# Redesigning a nanobody against a YlbF family regulator

The target is a YlbF family regulator.

Target sequence: MLATVEIIELLDLTDELSDMINQSEQMINYIEKKKQLKEDEAAQKLIKAFEEKKQQYEEVQRFGRYHPDYRQITKETRLLKRDVDMLDAVAKFKIAERELQMLLDDISEKIAHSVSKQIMVPRDGALFTDVGCGHGGSCGCNAS

Starting nanobody, numbered sequentially rather than by an antibody scheme: EVQLVESGGGLVQAGGSLRLSCVASGITSSLDMAAWYRQPPGNERDWVATIASVEPIYADSVKGRFTVSRDNAKNTLYLQMNSLEPEDTATYYCWDESRDIWGQGTLVTVSS

Modelled complex:
Amino acid sequence: MLATVEIIELLDLTDELSDMINQSEQMINYIEKKKQLKEDEAAQKLIKAFEEKKQQYEEVQRFGRYHPDYRQITKETRLLKRDVDMLDAVAKFKIAERELQMLLDDISEKIAHSVSKQIMVPRDGALFTDVGCGHGGSCGCNAS
Amino acid sequence: EVQLVESGGGLVQAGGSLRLSCVASGITSSLDMAAWYRQPPGNERDWVATIASVEPIYADSVKGRFTVSRDNAKNTLYLQMNSLEPEDTATYYCWDESRDIWGQGTLVTVSS
């Protein structure tokens, strides 16, 4: 398989974009809040407890109400999730994560819009001439 | 208005035990998410233990020596401290995480 010069250049530009994202305020704040969350002993212990209970929850979900501990494990999982979400370090991290996700979504949307626009440009005139009657030439002229 | 009042602090010899209380007033519901913190002299507050909804969690420095419990009928949080060490000397604070309310603290001094 041959890689074209255009594909190689596209991949190089993608690397440049990645570097710019890594230097953004959103990425810097995300890394800072992630570090603060990892250093928060209370948050880490509660997250670990939630993750362990979530694994039990996934087991009972496979067996449904047949599992003898189904109701208790489901309840405890919901309570631990609520406990984790109430932690200040988790809340701050989730805000930073959302802001970074919004940046990434904006970039993805701009790329998708540019690709969609580029697809339509080659067929702009052809799309208007696909109809055998043409605008104003066939339908409108016959009526007058 | 909700208030938290800690009590039970004092001077104790190394190896001794002490039980702290935190009484919540001005609320009609439980202390679902509450914690103990401590501030050693000249340092920042360090997390000690949290009463979470399912099981309490502890800082590694106190695990096995300290136990948290609560009495919902009295709206009271307890911290049982055993095998105390001079490094446990600090002002101990109760924190209601859901309301972001701190108590005024109770001083614990552990002598060698």

Every structure and effect described here comes from computational prediction, not measurement.

## 1. Thr50 to Glu, Ala52 to Thr

Binding-wise, the variant with Thr50 to Glu and Ala52 to Thr is predicted to be severely impaired. Both CDR2 residues originally just graze the target, Thr50 at Ala42 and Ala52 at Leu46 and Asp83. The variant cannot be placed reliably; perhaps larger side chains lack room here. The starting design remains the incumbent.

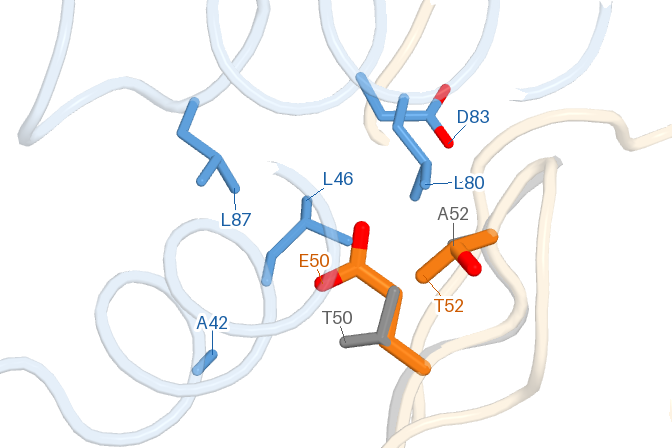
Thr50 to Glu and Ala52 to Thr overlaid on the incumbent's pose, with old side chains gray, new ones orange, and target residues including Ala42, Leu46 and Asp83 blue. Here and below, any dashes link polar atoms that lie close in one sampled model; the text counts only contacts that most of the models share.

## 2. Met33 to Ile, Ser53 to Lys

For Met33 to Ile with Ser53 to Lys, the prediction is greatly impaired binding. In the incumbent, CDR1's Met33 lies against target Asp83, Met86 and Leu87, while CDR2's Ser53 hydrogen-bonds to that same aspartate. No convincing pose emerges, although lysine's charge might seem to suit an acidic partner.

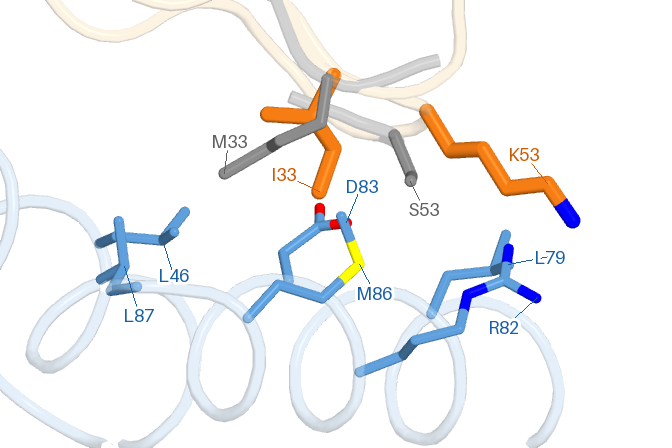
Met33 to Ile and Ser53 to Lys on the incumbent's pose, near target Asp83, Met86 and Leu87.

## 3. Thr50 to Val, Tyr58 to Leu

If we change Thr50 to Val and Tyr58 to Leu, binding is likely to be far poorer. Thr50 only brushes target Ala42, and Tyr58, also in CDR2, brushes target Glu41 and Lys45. Such slight contacts don't explain why the variant lacks a dependable pose.

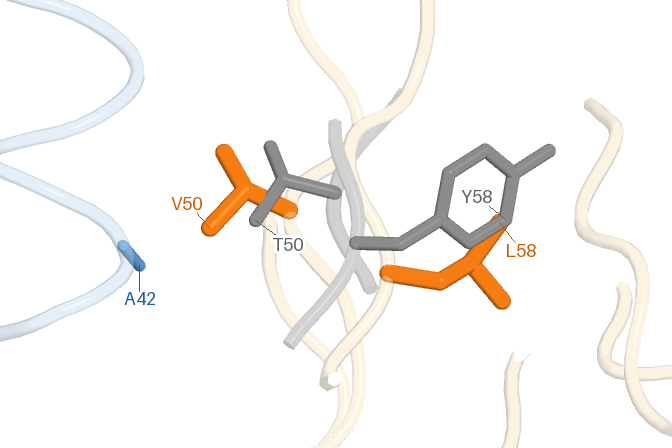
Thr50 to Val and Tyr58 to Leu, with target Ala42.

## 4. Ser53 to His, Val54 to Lys

The binder is changed by Ser53 to His and Val54 to Lys, and a large predicted impairment follows. Val54 normally nestles against target Glu76, Leu79 and Leu80. The variant's placement is uncertain, but I suspect a charged side chain sits poorly beside those leucines.

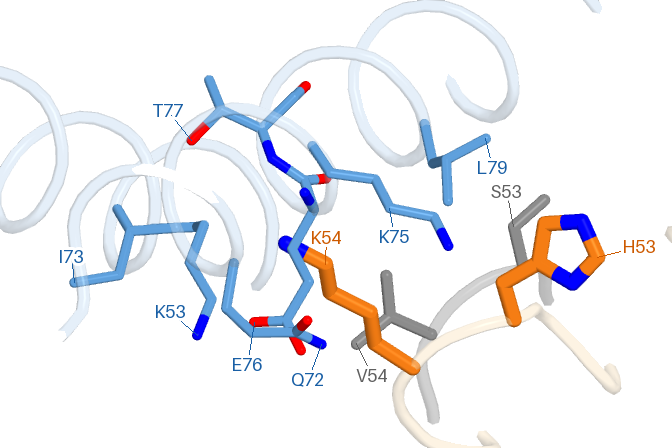
Ser53 to His and Val54 to Lys on the incumbent's pose, near target Glu76 and Leu79.

## 5. Thr50 to Tyr, Ser53 to His

As a variant of the incumbent, Thr50 to Tyr with Ser53 to His is a much weaker predicted binder. Tyr50 reaches target Leu87, and His53 hydrogen-bonds to target Arg82 as well as Asp83, but binder Ile57 loses target Ala42. The new contacts look attractive and don't explain the drop; the added bulk may disturb how CDR2 sits.

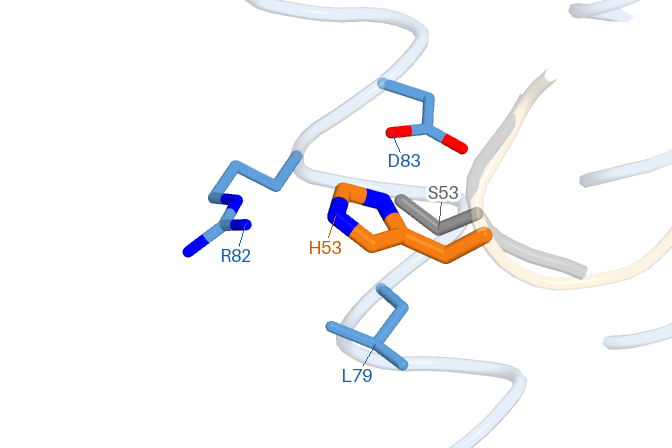
Ser53 to His, with target Leu79, Arg82 and Asp83.

## 6. Met33 to Ala, Glu97 to Tyr

One would expect the variant with Met33 to Ala and Glu97 to Tyr to bind far more weakly than the incumbent. Met33 and CDR3's Glu97 both originally touch target Leu87. Without a trustworthy pose, I can only infer that alanine leaves this hydrophobic patch uncovered.

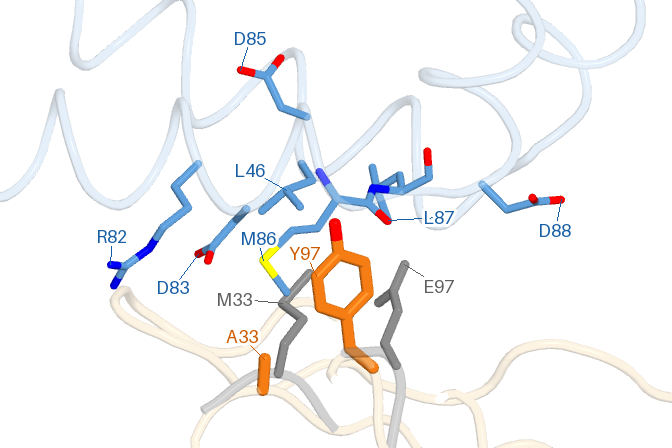
Met33 to Ala and Glu97 to Tyr on the incumbent's pose, near target Asp83, Met86 and Leu87.

## 7. Met33 to Phe, Pro56 to Lys

Binding-wise, the variant with Met33 to Phe and Pro56 to Lys is predicted to be improved. Phe33 keeps methionine's partners and adds target Leu46, bridging two helices. Binder Ala52 now rests on target Asp83, and binder Glu55 on target Ala49 and Leu80, while binder Glu97 leaves target Leu87.

The flat, nonpolar ring plausibly fills the patch better. Position 56 makes no lasting contact either way, but removing proline could relax CDR2, so I cannot assign the credit. Both changes enter the new incumbent.

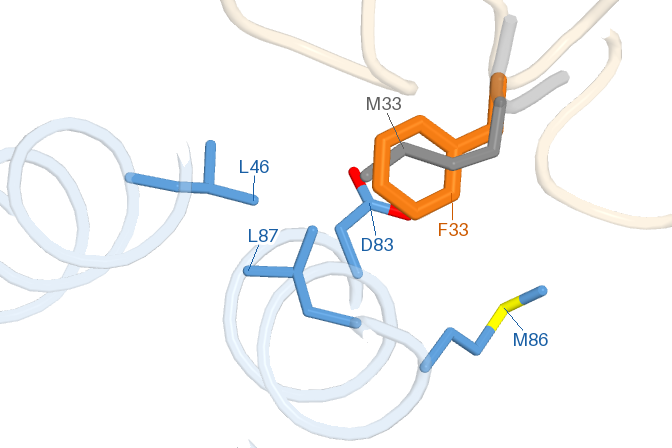
Met33 to Phe, with target Leu46, Asp83, Met86 and Leu87.

## 8. Phe33 to Ser, Tyr58 to Pro

For Phe33 to Ser with Tyr58 to Pro, modelled binding is heavily impaired, and no reliable pose remains. Serine is probably too small and polar to replace the ring. Proline may also distort the backbone at 58, which in the incumbent hydrogen-bonds to target Lys45.

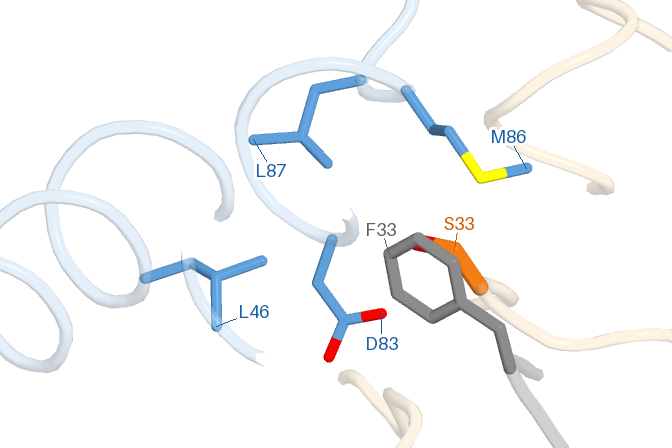
Phe33 to Ser, with target Leu46, Asp83, Met86 and Leu87.

## 9. Ser53 to Gly, Tyr58 to Lys

If we change Ser53 to Gly and Tyr58 to Lys, binding is likely to be much poorer. Glycine removes the hydroxyl that engages target Asp83, and the new lysine could be repelled by target Lys45. With the complex poorly defined, both explanations are conjecture.

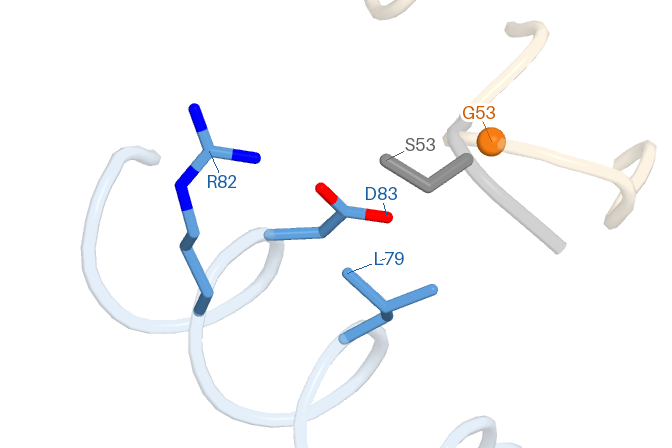
Ser53 to Gly on the incumbent's pose, near target Leu79, Arg82 and Asp83.

## 10. Tyr58 to Val, Asp100 to Asn

The binder is changed by Tyr58 to Val and Asp100 to Asn, and a predicted enhancement follows. Val58 keeps the backbone hydrogen bond to target Lys45, and position 100, in CDR3, has no persistent contact before or after. The contacts leave the gain unexplained, though valine's preference for extended backbones might help. This becomes the incumbent.

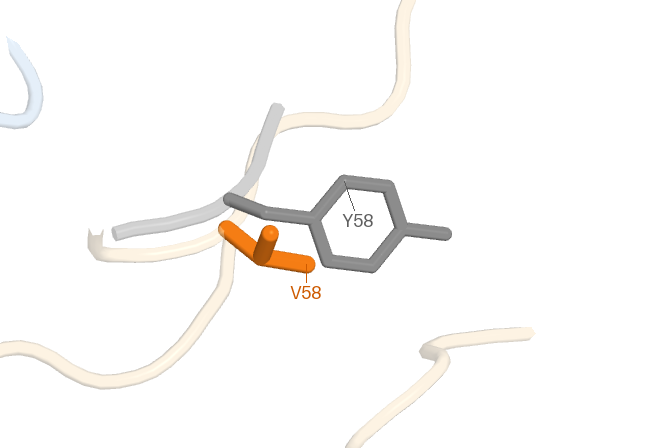
Tyr58 to Val, with no target residue close enough to draw.

## 11. Phe33 to Trp, Ser98 to Asp

As a variant of the incumbent, Phe33 to Trp with Ser98 to Asp is a far weaker predicted binder. Trp33 touches the same residues as phenylalanine, but binder Ala52 comes off target Asp83, suggesting the larger ring props the surfaces apart. In CDR3, Asp98 also adds a charge and gives up serine's glancing contact with target Met86, so either change could be responsible.

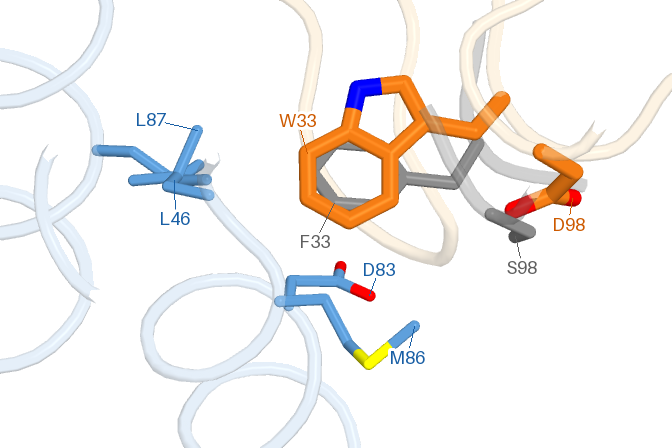
Phe33 to Trp and Ser98 to Asp, with target Leu46, Asp83, Met86 and Leu87.

## 12. Ser53 to Asp, Ser98 to Thr

One would expect the variant with Ser53 to Asp and Ser98 to Thr to bind much more weakly. The incumbent's Ser53 hydrogen-bonds to target Arg82 and Asp83, whereas Ser98 is peripheral. The variant finds no credible pose, possibly because its new carboxylate repels the target aspartate.

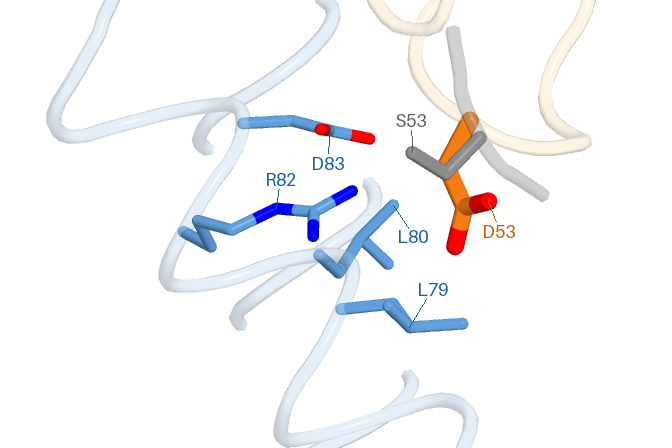
Ser53 to Asp on the incumbent's pose, near target Arg82 and Asp83.

## 13. Glu55 to Gly, Val58 to Tyr

Binding-wise, the variant with Glu55 to Gly and Val58 to Tyr is predicted to be essentially unchanged. Gly55 loses target Ala49 and Leu80, binder Ala52 loses target Asp83, and Tyr58 retains the backbone bond. The lost contacts appear dispensable, unless the changes offset each other. The incumbent stays.

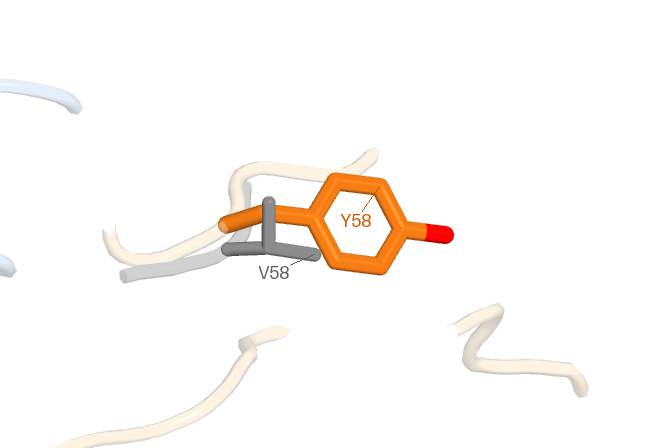
Val58 to Tyr, with no target residue close enough to draw.

## 14. Ile57 to Gln, Ala59 to Tyr

For Ile57 to Gln with Ala59 to Tyr, computed binding is sharply impaired. In the incumbent's CDR2, Ile57 sits against target Ala42, Lys45 and Leu46, while Ala59 skims target Glu41 and Lys45. The new pose is unresolved; polar glutamine may suit that nonpolar surface badly, or tyrosine may crowd it.

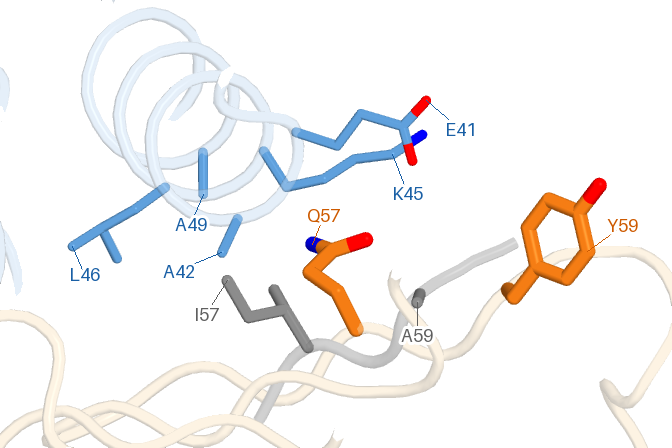
Ile57 to Gln and Ala59 to Tyr, with target Glu41, Ala42, Lys45 and Leu46.

## 15. Glu55 to Gly, Ile57 to Val

If we change Glu55 to Gly and Ile57 to Val, binding is likely to be comparable. Val57 touches only target Lys45, and Gly55 again loses its contacts. Binder Ala52 and Val54 also release target Asp83 and Leu80, respectively. Apparently a smaller aliphatic residue suffices at 57, but neither change is kept.

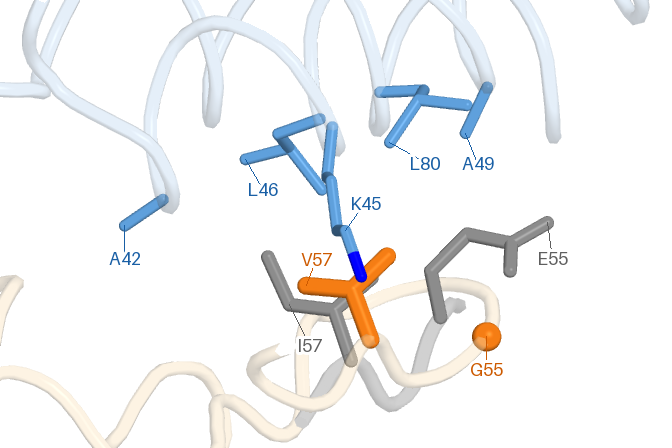
Ile57 to Val and Glu55 to Gly, with target Lys45, Leu46, Ala49 and Leu80.

## What this target wants

The best design overall is design 10: EVQLVESGGGLVQAGGSLRLSCVASGITSSLDFAAWYRQPPGNERDWVATIASVEKIVADSVKGRFTVSRDNAKNTLYLQMNSLEPEDTATYYCWDESRNIWGQGTLVTVSS

It carries Met33 to Phe, Pro56 to Lys, Tyr58 to Val and Asp100 to Asn. Its predicted binding is far better than the starting nanobody's, with moderate confidence in the interface.

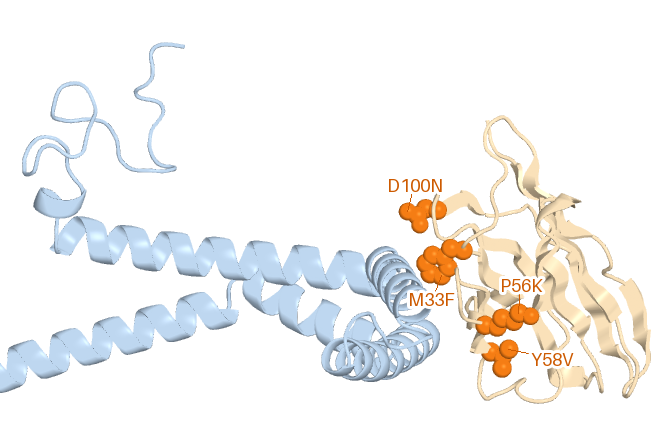
The final complex, with the target pale blue, the binder pale orange and the changed side chains as orange spheres.

The predictions favor phenylalanine at binder position 33, covering target Leu46, Asp83, Met86 and Leu87, and a small hydrogen-bonding serine at 53, facing target Arg82 and Asp83. They also favor aliphatic residues along the helices: valine at 54, and isoleucine or valine at 57. Position 58 bonds through its backbone and accepts valine or tyrosine, while Glu55 looks optional. Framework Trp47 and Asp60, never varied, engage the target around Glu41 and Lys45, with Asp60 forming a salt bridge to that lysine.

The predictions disfavor designs that replace Thr50 or Ser53, put Ala, Ser, Ile or Trp at 33, or introduce lysine at 54 or glutamine at 57. Because every change came paired with another, each of these preferences remains an inference.